The binder covers a patch of the sensory histidine kinase UhpB, from Gammaproteobacteria, where an exposed β-strand edge runs beside a helix and a glycine-rich loop. The starting design, a 79-residue minibinder, pairs its first strand with that edge and lays its first helix against the target's helix and loop.

Target sequence: MRRLLGRLRPRQLDDLTLEQAIRSLMREMELEGRGIVSHLEWRIDESALSENQRVTLFRVCQEGLNNIVKHADASAVTLQGWQQDERLMLVIEDDGSGLPAGSGQQGFGLTGMRERVTALGGTLTISCLHGTRVSVSLPQRYV

Starting design: MIPLELTIFPHNGYDYMAARLEDEDGNIRRPIYPFTEEELDDFLDNPDFDNIDPIIPVDLDRDLTEDELRELVDEILAQ

The predicted pose of the binder on its target:
């Protein structure tokens, strides 16, 4: 039940390519108005994406950007999508304060992202060397 | 413990978390934890690396690639 509810199709994908929907999302979050310089590099051939892959990548971007806006105290964010070695790659990286360590805040804010990614057989990596980097790797032909 | 990197991946019916942690002395630890989906979600909502025991050894001396992590897990489970 819970996993299925998280798979509802975003309305943005009704009329937009995934790249267009992600750019629209970044504008709607008013990153520039918050003092956050943003960059998107998108090199995924969307004709090969399943609908579940499209929804998952969009929701991961949404959740990742929300975490940055709410928690990171960042001045810059980079979002990259590409294909490599039969996998779909997505990276969201900021120059902010890194992962919250559970002190006075809820955990890592990753549960929804983790559920979406692992449901498609993917890998979620979070690094906080200089800010936070969320990396997602999905098998392109998950069956 | 201070988390530096977490890698979460499904493999052979389990969800695994490979962590890179720094202890108070600056030493790097690399535990691997097998979780059920519910246990992993509970941990991510309220993380506590000091009260969870890894099931796979913490003595890794370098970062592993995703492929190396999957191979290590397969090797351990075959024992």

All structures here are computer models, and the effects on binding are predicted from them, not measured. Each trial is compared with the template, the best design so far. Substitutions are always in the binder, and residues numbered above 79 belong to the target.

## Trial 1: Position 40

What does Leu40→Glu do in the first helix, where leucine rests against target Arg114? The variant scores below the template and is dropped. Glutamate finds no steady partner despite its opposite charge, and several first-strand packing contacts disappear. Nonpolar contact with the arginine seems more useful here than another acid.

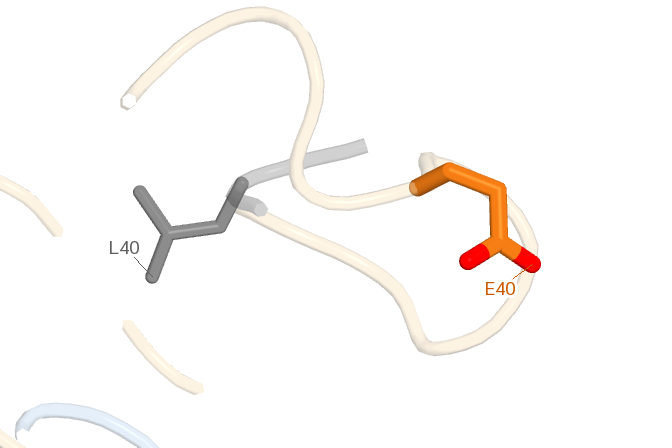
Leu40→Glu, with the old side chain gray and the new orange; target residues, blue in other close-ups, are too distant to appear. Only one of the repeated predictions is pictured each time, with dashes for its possible hydrogen bonds; a bond that most other predictions lack is treated as absent in the text.

## Trial 2: Position 34

Pro34, in the fourth strand, has no steady target contact, so does Pro34→Arg matter? It is expected to enhance affinity and enters the template. Arginine makes no lasting contact either, leaving the gain unexplained.

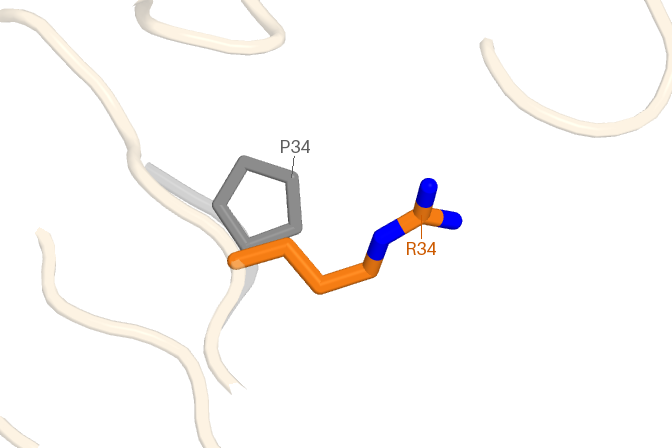
Pro34→Arg, with no target residue near enough to draw.

## Trial 3: Position 47

How does Pro47→Ser fare in a loop that touches target Gly107 and Phe108? It scores below the template. Serine keeps the Phe108 contact but loses Gly107, suggesting that proline's rigid ring fits this target loop more closely. Proline stays.

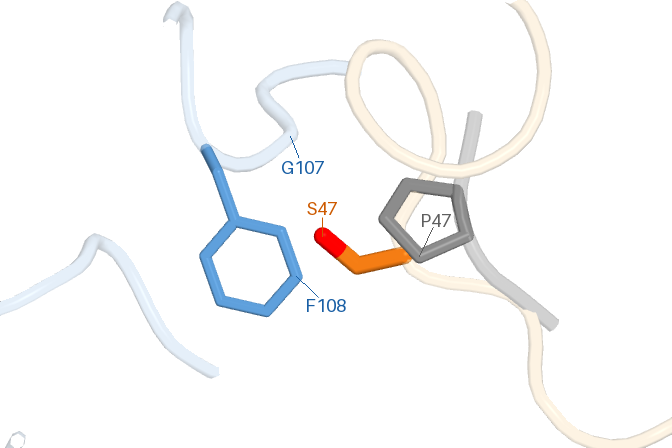
Pro47→Ser beside target Gly107 and Phe108.

## Trial 4: Position 37

What follows from Glu37→Gln, which neutralizes a first-helix acid close to the like charge of target Glu115? Predicted affinity is essentially unchanged, and the template keeps glutamate. Glutamine only grazes Arg114. Any relief from repulsion may be offset by weaker attraction to that arginine.

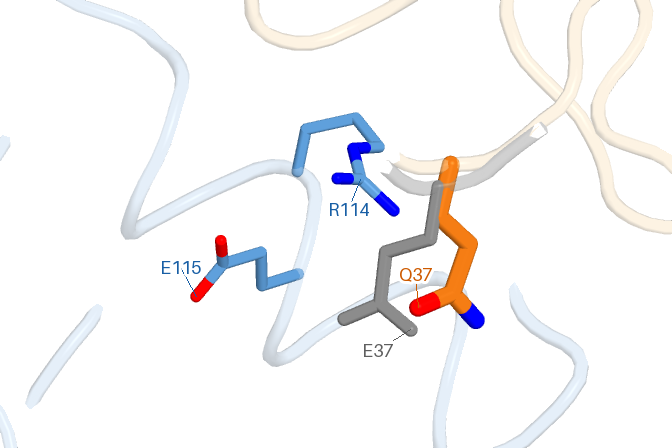
Glu37→Gln near target Arg114 and Glu115.

## Trial 5: Position 44

Leu44 in the first helix touches target Phe108 and Arg114 and shares a backbone hydrogen bond with Phe108. What does Leu44→Arg bring? The variant scores far below the template and is discarded. It cannot be placed reliably on the target, plausibly because a positive charge now replaces a nonpolar group beside Arg114.

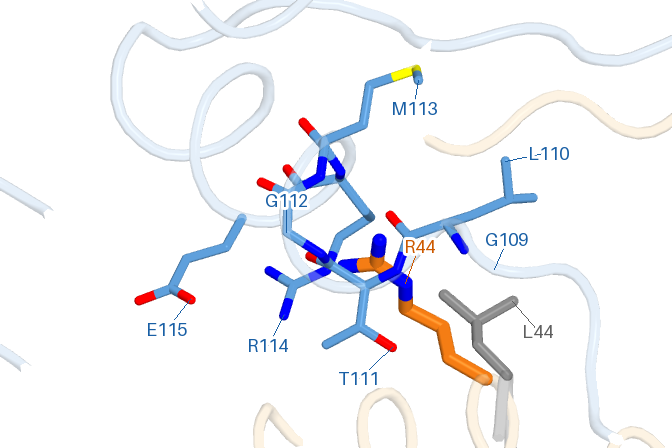
Leu44→Arg overlaid on the earlier pose, near target residues Gly109 through Glu115.

## Trial 6: Position 8

How does Ile8→Trp affect a first-strand residue that contacts target Arg114 and Leu124 and pairs with the latter's backbone? It is expected to reduce affinity, so isoleucine stays. Tryptophan keeps those interactions and reaches Leu110 and Ile126, while the second helix gains hydrogen bonds. However, binder Asp41 loses its packing against Thr111. The bulky ring may shift the fit, and more contacts need not mean a better interface.

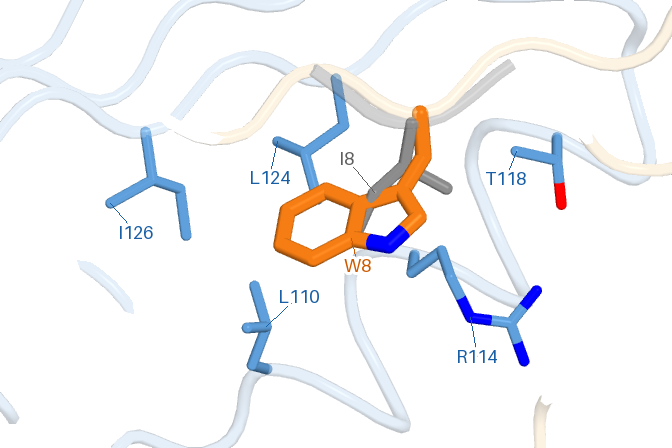
Ile8→Trp among target Leu110, Arg114, Thr118, Leu124 and Ile126.

## Trial 7: Position 15

Asp15, in the second strand, forms a salt bridge with target Arg114. What happens with Asp15→Phe? The variant scores above the template and replaces it. The ring lies against Thr118, while binder Glu37 now bridges to Arg114 and Glu66 gains a hydrogen bond to Ser137. Covering the threonine probably pays because other acids can serve the arginine.

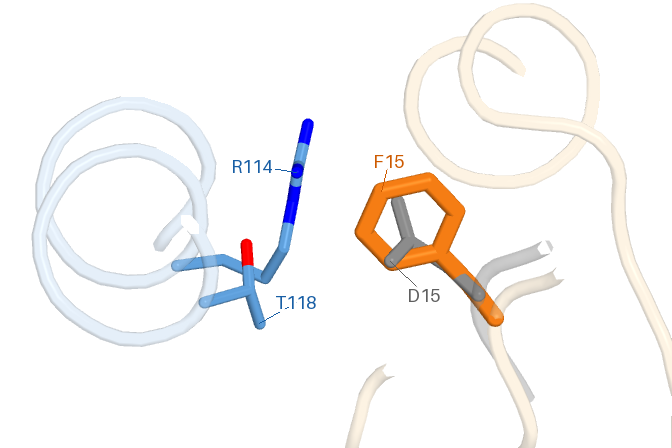
Asp15→Phe beside target Arg114 and Thr118.

## Trial 8: Positions 15, 37 and 40

What does Phe15→His/Glu37→Asp/Leu40→Lys do along the target helix, where Phe15 touches Thr118, Glu37 bridges to Arg114 and Leu40 leans on that arginine? It is expected to reduce affinity sharply and is set aside. No dependable bound arrangement emerges. Lost nonpolar surface, a shorter acid and a positive charge near Arg114 could each contribute.

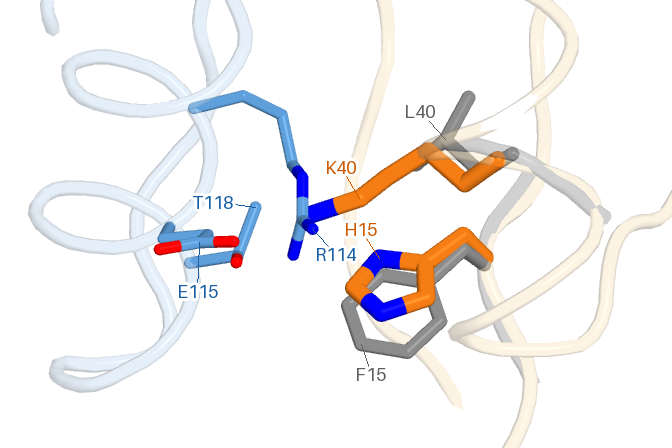
Phe15→His/Leu40→Lys overlaid on the earlier pose, with target Arg114, Glu115 and Thr118.

## Trial 9: Positions 2, 58 and 74

Does Ile2→Gly/Val58→Ala/Asp74→Arg matter, when neither the two loop residues nor Asp74 in the second helix steadily touches the target? The combination scores above the template, and all three substitutions carry forward. The new residues also lack steady contacts, though binder Arg70 gains a hydrogen bond to the Gly121 backbone. The benefit may be indirect and cannot be assigned to one substitution.

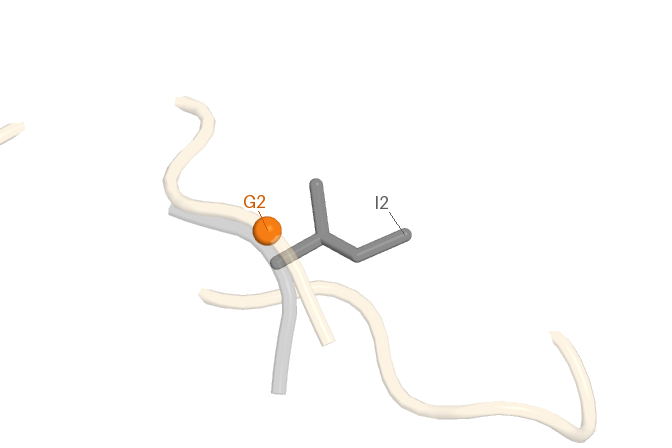
Ile2→Gly, with no target residue within drawing range.

## Trial 10: Position 66

Glu66 in the second helix forms a salt bridge with target Arg87 and hydrogen bonds with Thr123 and Ser137. How does Glu66→Asp compare? It scores below the template and is not kept. Aspartate still touches Thr123 but loses all those polar interactions, probably because it is one carbon too short.

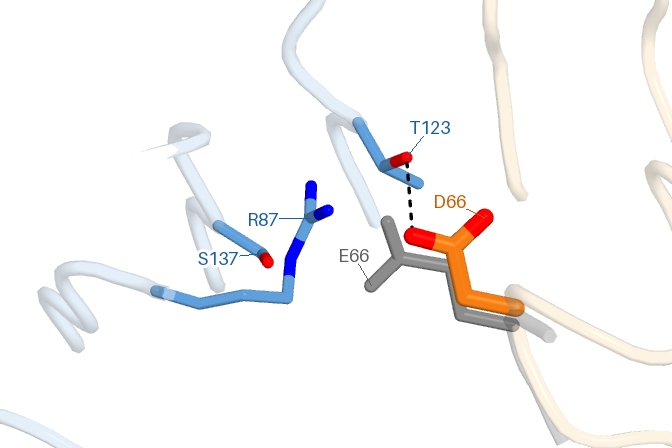
Glu66→Asp with target Arg87, Thr123 and Ser137.

## Trial 11: Position 7

What comes of Thr7→Leu in the first strand, where threonine hydrogen-bonds to target Thr125? A large reduction in affinity is expected, and threonine remains. Leucine touches Thr123 and Thr125, but its side chain cannot form that bond. Other contacts vanish too, including the Glu66 bond to Ser137 and binder Asp67's salt bridge to Arg87. A small polar residue appears to suit this threonine-lined face.

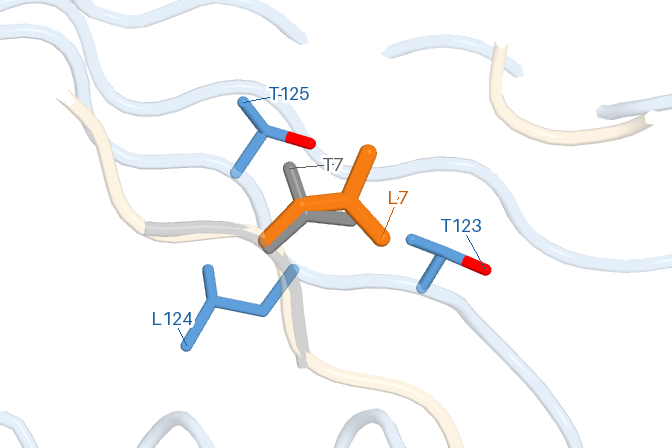
Thr7→Leu opposite target Thr123, Leu124 and Thr125.

## Trial 12: Positions 6, 37 and 41

Leu6 touches target Phe108 and pairs with the Ile126 backbone, while Glu37 and Asp41 bridge to Arg114 near Glu115. What is the effect of Leu6→Asn/Glu37→Arg/Asp41→Leu? The variant scores far below the template, which stands. Its placement is uncertain, but it may suffer from a polar group beside Phe108, from losing both acids at Arg114, or from the added positive charge.

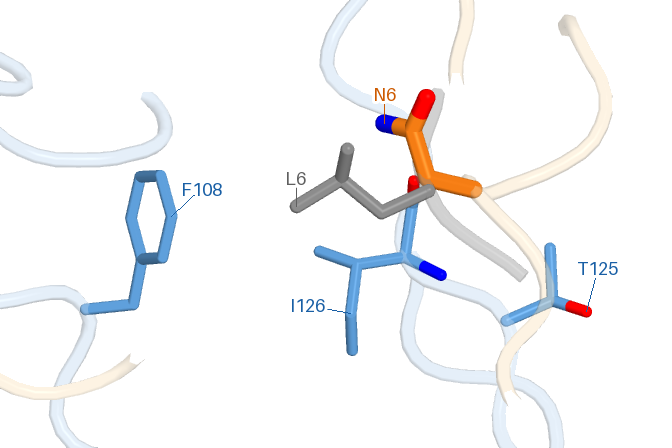
Leu6→Asn overlaid on the earlier pose, with target Phe108, Thr125 and Ile126.

## Trial 13: Positions 5, 37 and 41

Glu5 lies against target Thr125 and hydrogen-bonds to Ser127. How does Glu5→Ile/Glu37→Gln/Asp41→Gly fare, changing it along with both acids at Arg114? It is expected to reduce affinity greatly and is rejected. Modelling gives no trustworthy complex. Glu37→Gln alone was neutral in an earlier template, which casts suspicion on the other substitutions, although Asp15 was then available to pair with Arg114. Glycine may also loosen the first helix.

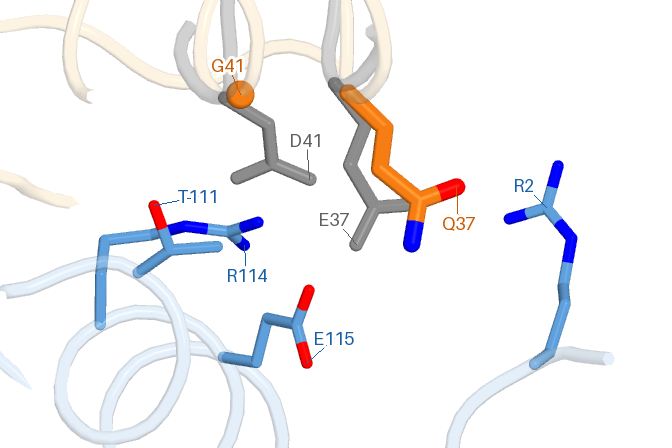
Glu37→Gln/Asp41→Gly overlaid on the earlier pose, near target Thr111, Arg114 and Glu115.

## Trial 14: Positions 7, 8 and 10

What does Thr7→Trp/Ile8→Leu/Pro10→Leu do to the first strand, where Thr7 bonds to target Thr125, Ile8 meets Arg114 and Leu124, and Pro10 touches Thr118 and Gly121? The result scores far below the template and goes no further. How it would sit is unclear. Losing the Thr7 hydroxyl is a plausible cause, given trial 11, but the three effects cannot be separated.

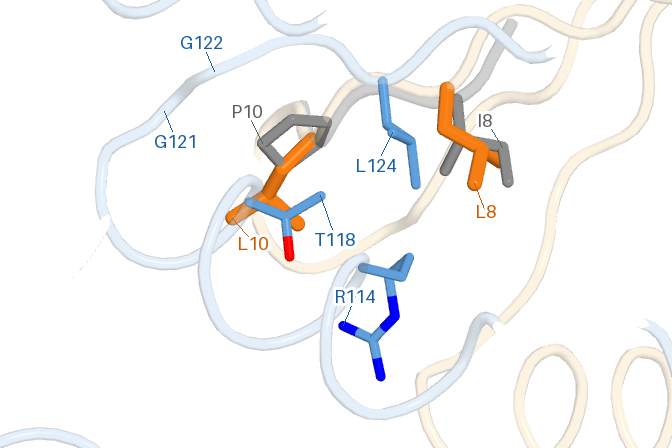
Ile8→Leu/Pro10→Leu overlaid on the earlier pose, with target Arg114, Thr118, Gly121 and Leu124.

## Trial 15: Position 20

Does Arg20→Phe make a difference in the second strand, where arginine just brushes target Leu129? It is expected to reduce affinity, so arginine is retained. Phenylalanine makes no steady contact, even with that leucine. So small a change in contacts does not explain the decline.

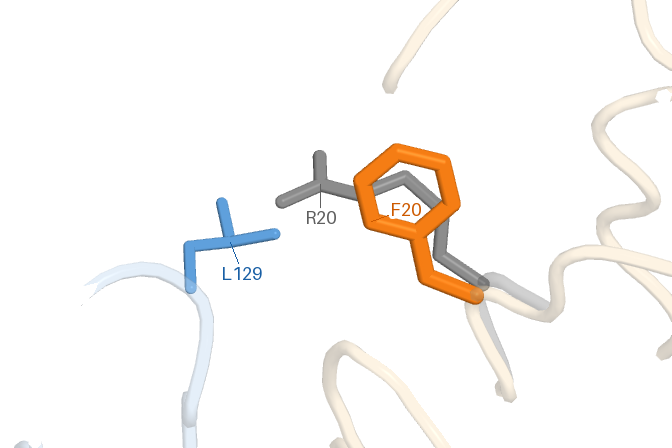
Arg20→Phe near target Leu129.

## Trial 16: Position 4

Leu4 in the first strand shares a backbone hydrogen bond with target Cys128. What does Leu4→Phe change? The variant scores above the template and takes its place. The backbone bond persists, and the ring settles against Phe108 and Cys128, while binder Pro3 and Leu44 give up their packing on Phe108. Contact between the aromatic rings probably outweighs those losses.

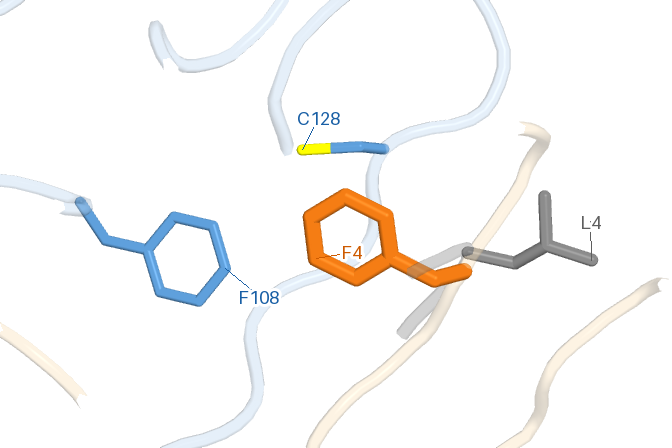
Leu4→Phe beside target Phe108 and Cys128.

## Trial 17: Position 47

How does Pro47→Asp fare where proline meets target Gly107 and Phe108? It scores below the template, and proline is kept. Aspartate loses both contacts and forms a backbone hydrogen bond with Gly102 instead. As with serine, a more flexible polar residue seems a poor replacement for the ring.

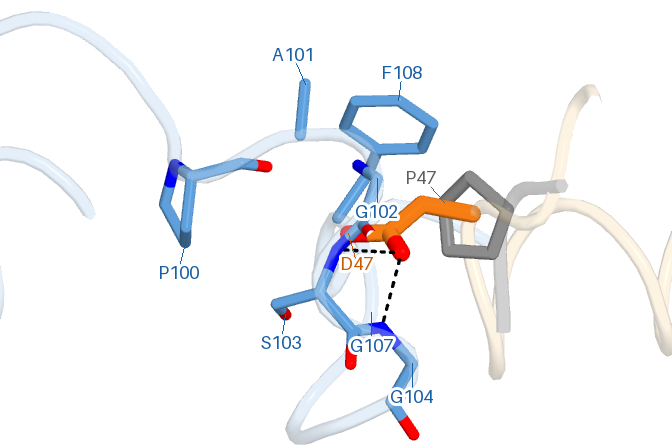
Pro47→Asp along the target loop that includes Gly102, Gly107 and Phe108.

## What the target wants

The best design scores far above the starting one and carries Ile2→Gly/Leu4→Phe/Asp15→Phe/Pro34→Arg/Val58→Ala/Asp74→Arg.

Final design: MGPFELTIFPHNGYFYMAARLEDEDGNIRRPIYRFTEEELDDFLDNPDFDNIDPIIPADLDRDLTEDELRELVREILAQ

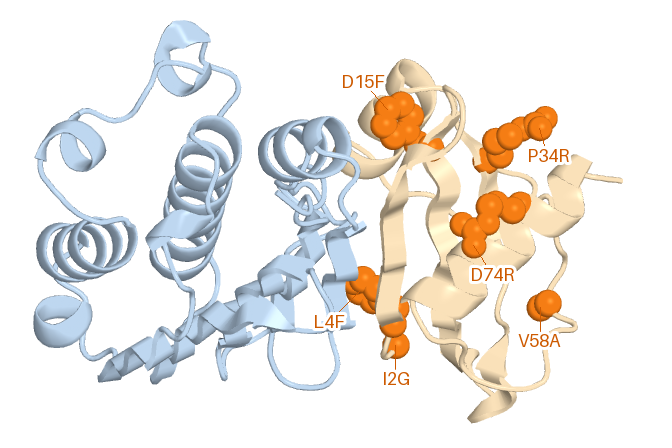
The final complex, with the target pale blue, the binder pale orange and the substituted side chains as orange spheres.

The predictions favor a binder strand paired with the target's edge through the backbones of positions 4, 6 and 8. They favor an aromatic ring at 4 against Phe108 and a small hydrogen-bonding residue at 7 opposite Thr125. Along the target's helix and loop, they prefer nonpolar contacts from Phe15, Leu40, Leu44 and Pro47, and at 66 an acid long enough to reach Arg87, Thr123 and Ser137.

The best model also retains Glu5, Leu6, Pro10 and acids at 37 and 41 beside Arg114, though the case for these rests on combined substitutions. The predictions argue against positive charges near Arg114, tryptophan's bulk at 8, polar replacements at 40, 44 or 47, and losing the hydroxyl at 7.